The target was an HI0074 family nucleotidyltransferase substrate-binding subunit from an uncultured Acidaminococcus species.

Target sequence: MKDLDNNRLEPLKTAFHQSLTCMQAALSMPLDEDGIVCDALFHRFRLTFDLSEKLLKAILDYEGIEAASPRSAIREAWKLHLITDAEKWLDMQQKRNLTAHTYNESTAREIYRLVKEEYYSLLEELDQRME

Starting minibinder: DEELERLYRRFKEASGELLAYLKRGEIDGEEFVRQYRELMRKESEFFAALKRRQEERRRRREGQ

In silico complex, binder last:
Amino acid sequence: MKDLDNNRLEPLKTAFHQSLTCMQAALSMPLDEDGIVCDALFHRFRLTFDLSEKLLKAILDYEGIEAASPRSAIREAWKLHLITDAEKWLDMQQKRNLTAHTYNESTAREIYRLVKEEYYSLLEELDQRME
Amino acid sequence: DEELERLYRRFKEASGELLAYLKRGEIDGEEFVRQYRELMRKESEFFAALKRRQEERRRRREGQ
Repeated sequence: MKDLDNNRLEPLKTAFHQSLTCMQAALSMPLDEDGIVCDALFHRFRLTFDLSEKLLKAILDYEGIEAASPRSAIREAWKLHLITDAEKWLDMQQKRNLTAHTYNESTAREIYRLVKEEYYSLLEELDQRME
Repeated sequence: DEELERLYRRFKEASGELLAYLKRGEIDGEEFVRQYRELMRKESEFFAALKRRQEERRRRREGQ
């Protein structure tokens, strides 16, 4: 029982960890004038965030906790101490969605700063709790 | 630049496909790992090429 549930979680944990590592590597590259570094980082950021959502949902399902919406999933993950700042997680979700749409240079720079200075550490905190 | 753009398009396409897969709700663990490894290979090729371009541009600036 528990071994089967753990086996379904393990690929998500591994992919999330690897994706976060790739995100950190992309953040270490100098930004370029044509915006390719930033755009590529945003692709990795979206993947890392979406993996974190799937991971949180899988953990909630394992615990028998229903979460009908992304907002409620974040709240339940906070109650379980999987994350420590529910408001920042909700903000991160909003910014993730912005990176999937057309945005101007000013918006891209602000989101890049948030990813580098705030969102990476939120995701890293979750990754450390998955050891 | 043409090769970099080709590799970037391949990376973006694979990334979008995996993101769409994640939205479907059911995930087969073995298939997920296989698709994820393929994405990682394409991404690695792209970032290696991007790193080389950044280094070439740096050398040209220093050579002047």

All structures here were predicted, and every binding outcome was computed from their interfaces rather than measured.

Round 1 tried L19F on the binder's first helix, where Leu19 lay against the target's Arg46, Leu47 and Asp50. The result was a predicted loss. Phenylalanine reached the same three residues, so its bulk bought no new partner, and the binder's Phe11 lost touch with target Ala40. The ring may have disturbed how the helix sat.

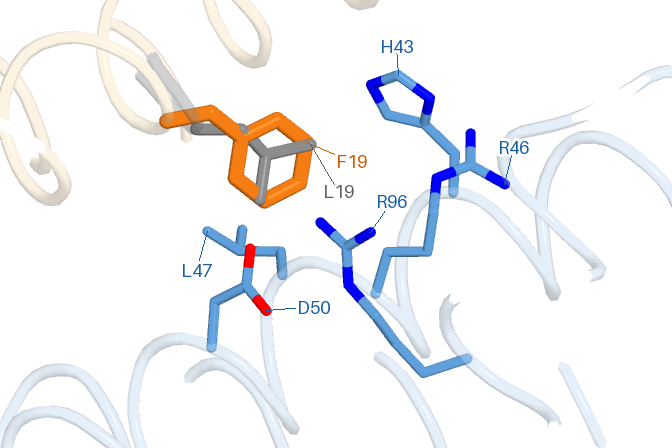
L19F, with the old side chain in gray, the new one in orange, and target residues including Arg46, Leu47 and Asp50 in blue. The close-ups each come from a single predicted structure, whose polar contacts are dashed; only those that persist from model to model count as bonds in the text.

Round 2 paired L22Q with Q54M. Leu22 had nestled among the target's Asp50, Leu51 and Lys54, and Gln54, on the second helix, had hydrogen-bonded to the backbone of target Pro30. A large predicted loss followed, and the binder could not be placed reliably. Putting a polar amide into a leucine's packing site was a plausible cause, but methionine also gave up a hydrogen bond, and the two effects could not be separated.

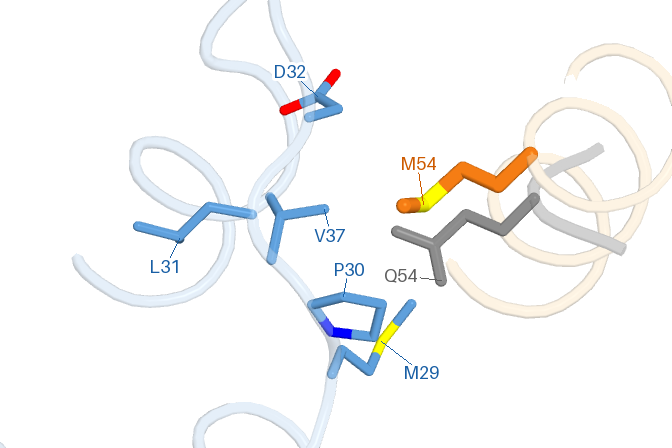
Q54M beside the target's Met29, Pro30 and Asp32.

In round 3, F47L replaced a second-helix ring that rested on the target's Ala26, Met29 and Ala40. This brought a large predicted loss, with no trustworthy binding arrangement. Leucine is hydrophobic too, but probably covered less of the surface offered by two small alanines and a methionine.

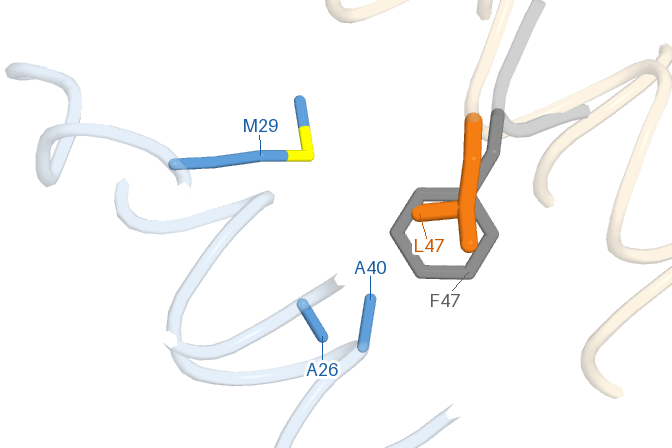
F47L with the target's Ala26, Met29 and Ala40.

Round 4 made Q54Y alone, at the glutamine bonded to the backbone of target Pro30. It came out as a predicted loss. Tyrosine leaned on the proline without making the hydrogen bond, suggesting that ring packing was a poor substitute for an amide's polar contact on this loop.

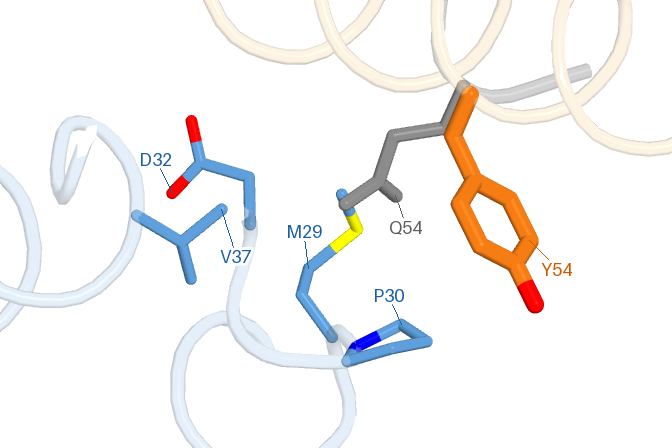
Q54Y near the target's Met29, Pro30 and Asp32.

F46V, in round 5, shrank a second-helix residue that touched the target's Ile36 and Ala40. Predicted binding was essentially unchanged, and the mutation was not kept. Valine found no consistent partner and the binder shifted: its Phe11 and Leu18 lost contacts, while its Lys12 gained a salt bridge to target Asp39 and its Ser15 a hydrogen bond to target His43. These changes may have offset one another.

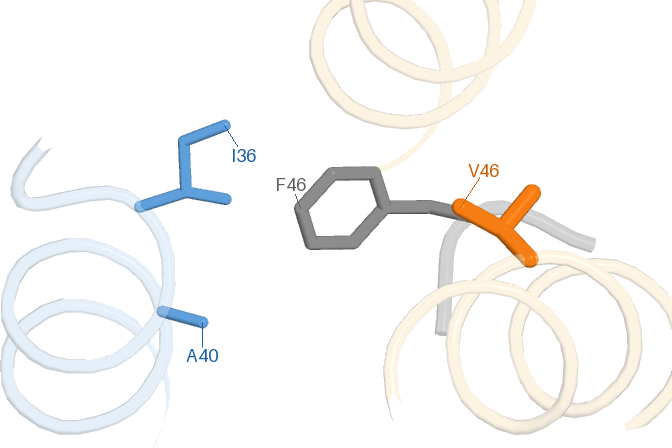
F46V opposite the target's Ile36 and Ala40.

Round 6 tested R24A at the end of the first helix, where Arg24 only grazed the target's Lys54. The outcome was a predicted loss. Alanine made no lasting contact, but so little had been there before that the contacts did not explain the result.

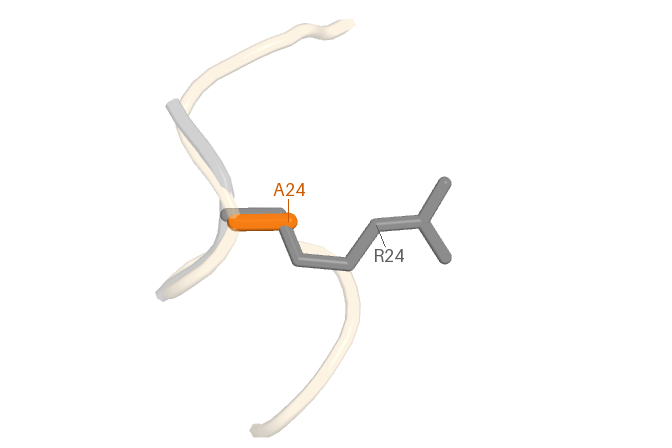
R24A, with no target residue near enough to be drawn.

Round 7 combined S15W and F46W. Ser15 had just reached the target's His43, and Phe46 sat on its Ile36 and Ala40. Together they produced a large predicted loss and left the binder's position uncertain. Two indole rings facing the same stretch of target helix may have crowded the interface, though neither could be blamed individually.

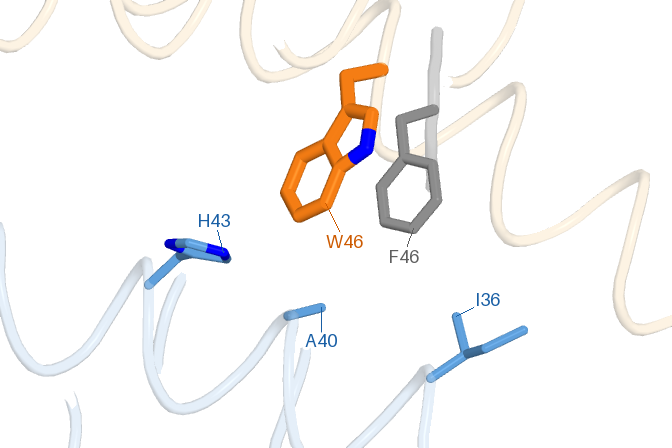
F46W with the target's Ile36, Ala40 and His43.

Round 8 introduced L18V and L19Y. Both leucines touched the target's Leu47, and Leu19 also met its Arg46 and Asp50. There was no appreciable predicted change, so the starting design remained the current lead. Tyr19 hydrogen-bonded to target Asp50 and to the backbone of Arg46 and Leu47, bonds that phenylalanine had not made. However, Val18 scarcely reached Leu47, and the binder's Phe32 came off target Pro11 and Leu51, so lost packing perhaps cancelled the new bonds.

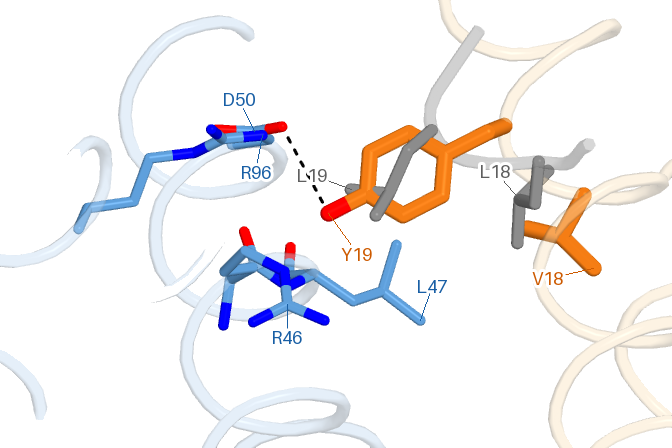
L19Y and L18V beside the target's Arg46, Leu47 and Asp50.

In round 9, Y36F removed a hydroxyl from the second helix. Tyr36 had lain against the target's Ala15 and Gln18, with hydrogen bonds to its Arg44 and to the backbone of its Ala15 and Ser19. The mutation gave a large predicted gain and became the current lead. Phenylalanine kept the packing without any of those bonds, while the binder's Val33 and Lys51 newly reached target Pro11 and Met29, respectively. Burying a hydroxyl means stripping away its water, and these bonds may not have repaid that cost; the plain ring may also have let the helix settle more closely.

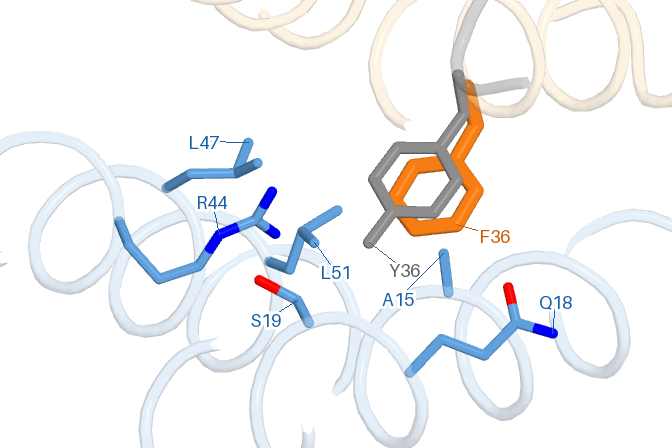
Y36F among the target's Ala15, Gln18, Ser19 and Arg44.

Round 10 made L18D, at a leucine that by then only brushed the target's Leu47. A predicted loss resulted. Aspartate touched Leu47 just as lightly, so the likelier problems were an unpaired charge beside a hydrophobic residue and aspartate's weaker preference for helices.

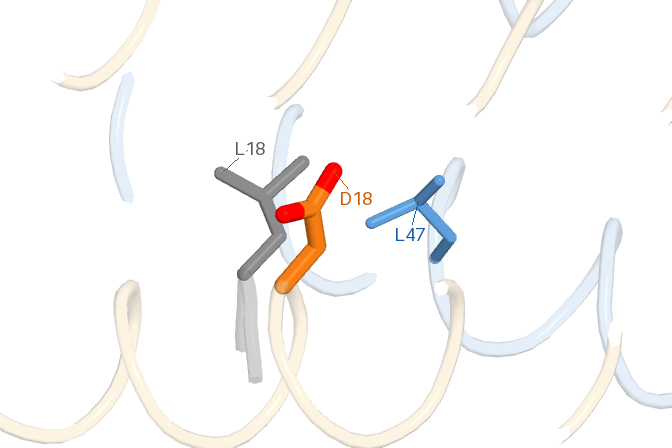
L18D next to the target's Leu47.

Round 11 brought together F32W and K51I on the second helix. Phe32 sat among the target's Pro11, Leu12, Ala15 and Leu51, and Lys51 lay on its Met29. The pair registered a predicted loss. Ile51 kept the methionine contact, whereas Trp32 traded Pro11 and Leu12 for target Leu47 and a hydrogen bond to target Gln18. The binder's Val33 and Tyr8 also lost contacts. The larger ring may have unsettled the fit, although it was not tested alone.

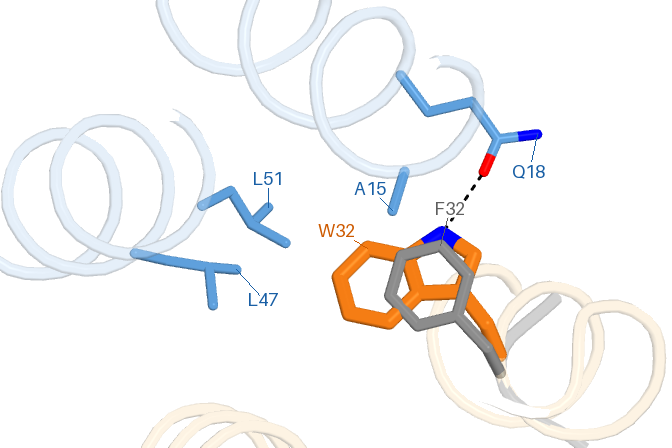
F32W with the target's Ala15, Gln18, Leu47 and Leu51, the old binder laid onto the new pose.

Round 12 tried Y8R with Q54N. Tyr8, on the first helix, touched the target's Ile36, Asp39 and Ala40 and hydrogen-bonded to the last two, while Gln54 still bonded to target Pro30. This was a predicted gain, and both mutations were carried forward. Arg8 stayed against Ile36 and formed a salt bridge with Asp39, as did the binder's Lys12. The shorter Asn54 switched its hydrogen bond to target Asp32. Both substitutions seemed suited to this acidic region, but their shares of the gain were unknown.

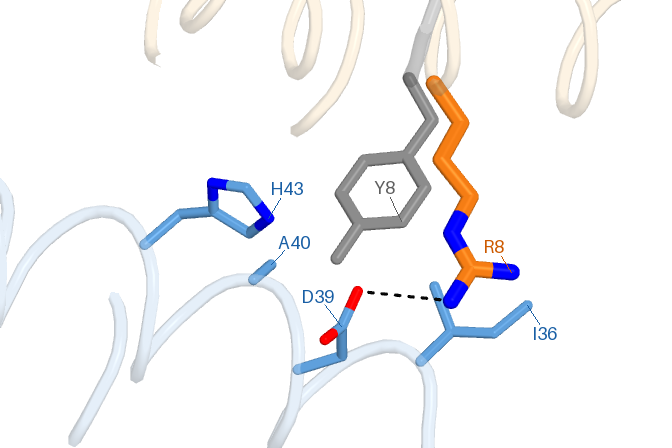
Y8R with the target's Ile36, Asp39 and Ala40.

In round 13 the mutations were I27L and E43D. Ile27, in the loop between the helices, rested on the target's Lys54, and Glu43, on the second helix, both packed and formed a salt bridge with its Arg44. Another predicted gain put the pair into the current lead. Asp43 held the salt bridge with a shorter side chain. Leu27 left Lys54 for faint contact with target Arg8 and Leu12, and the backbone of the binder's Gly25 now hydrogen-bonded to Lys54. A better-seated loop or a less flexible ion pair could have been responsible.

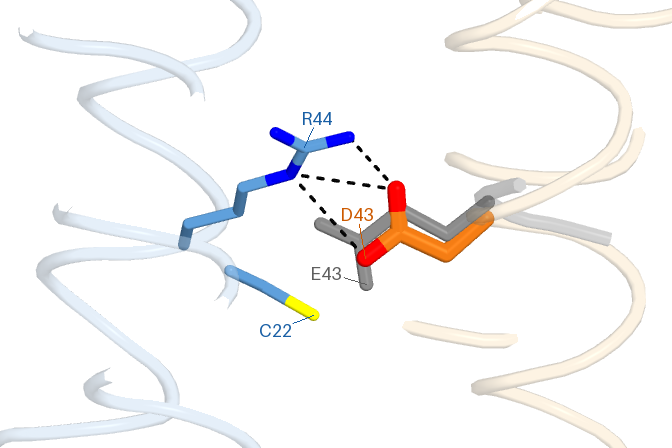
E43D near the target's Cys22 and Arg44.

Round 14 coupled L39E with F47L. Leu39 made marginal contact with the target's Leu47, and Phe47 now covered its Ala26, Met29 and Arg44. The combination was a predicted loss, though this time the binder could still be placed. Leu47 of the binder kept Met29 and Arg44 but missed Ala26, consistent with leucine underfilling the site. Glu39 also put a charge near the target's leucine and may have contributed.

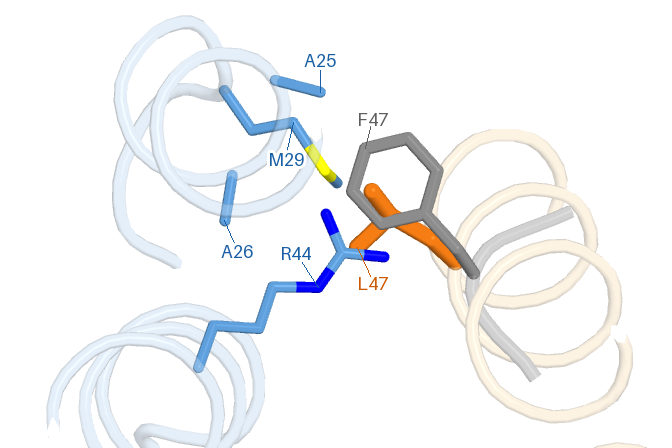
F47L with the target's Ala26, Met29 and Arg44.

Round 15 made G25R and R57F. The loop residue Gly25 bonded through its backbone to the target's Lys54, and Arg57, on the second helix, formed a salt bridge with its Asp34. The prediction hardly moved, and the current lead stood. Arg25 merely skimmed Lys54, and Phe57 had no stable partner. Both bonds may have been dispensable, or their loss was balanced by the binder's Lys23 no longer sitting near the like-charged target Arg96.

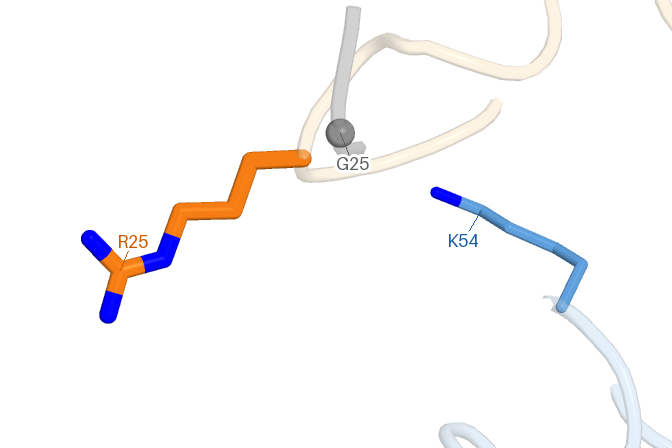
G25R beside the target's Lys54.

Round 16 tested S15H, at the first-helix serine that had only slight contact with the target's His43. It yielded a predicted gain and was kept. Histidine lay against target His43, Arg44 and Leu47 and hydrogen-bonded to the His43 backbone, while the binder's Phe11 regained target Ala40. A medium-sized polar ring apparently filled space that serine had left empty, and could satisfy a backbone group while doing so.

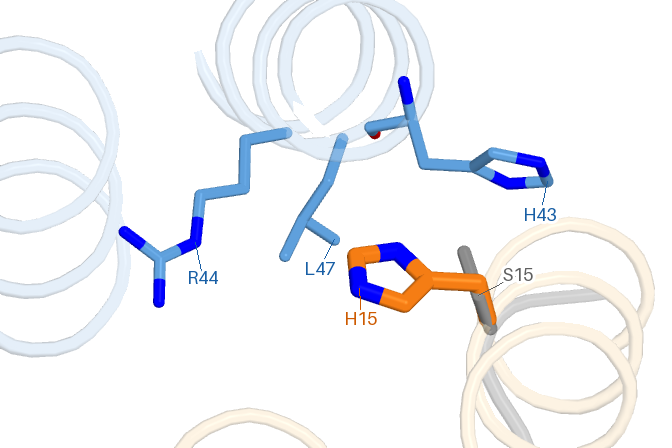
S15H with the target's His43, Arg44 and Leu47.

That design was the best overall. Carrying Y8R, S15H, I27L, Y36F, E43D and Q54N, it showed a large predicted gain over the start and a confidently modelled interface.

Final minibinder: DEELERLRRRFKEAHGELLAYLKRGELDGEEFVRQFRELMRKDSEFFAALKRRNEERRRRREGQ

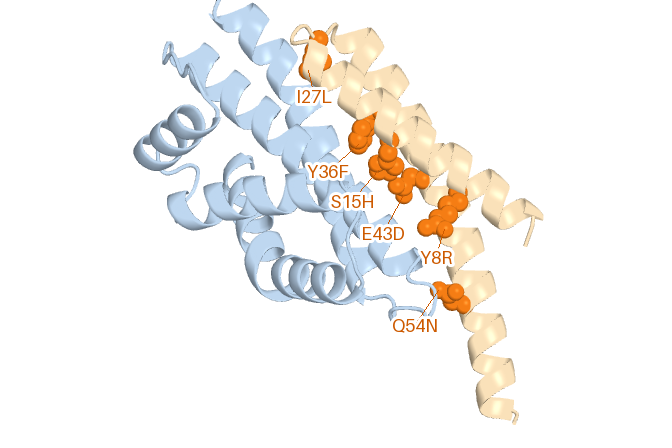
The whole final complex, with the target pale blue, the binder pale orange and the side chains that differ from the start as orange spheres.

Against this target, the predictions favored a hydrophobic core with well-matched polar groups around it. On the binder's second helix, that meant phenylalanines at 32, 36 and 47, facing the target's Pro11 and Leu51, its Ala15 and Gln18, and its Ala26 and Met29, respectively. On the first helix, it meant leucines at 18, 19 and 22 along target Leu47 to Lys54, and histidine at 15 against target His43. The polar preferences came from paired mutations and were less certain: arginine at binder position 8 for target Asp39, aspartate at 43 for target Arg44, and asparagine at 54 for target Asp32.

The predictions argued against a hydroxyl on the ring at binder position 36, leucine at 47, a negative charge at 18, phenylalanine at 19, tyrosine at 54 and alanine at 24. Glutamine at 22 and tryptophans at 15, 32 and 46 appeared only in pairs with predicted losses, so they were suspect rather than excluded. Overall, how well a side chain fitted its site seemed to matter more than added bulk or extra hydrogen bonds.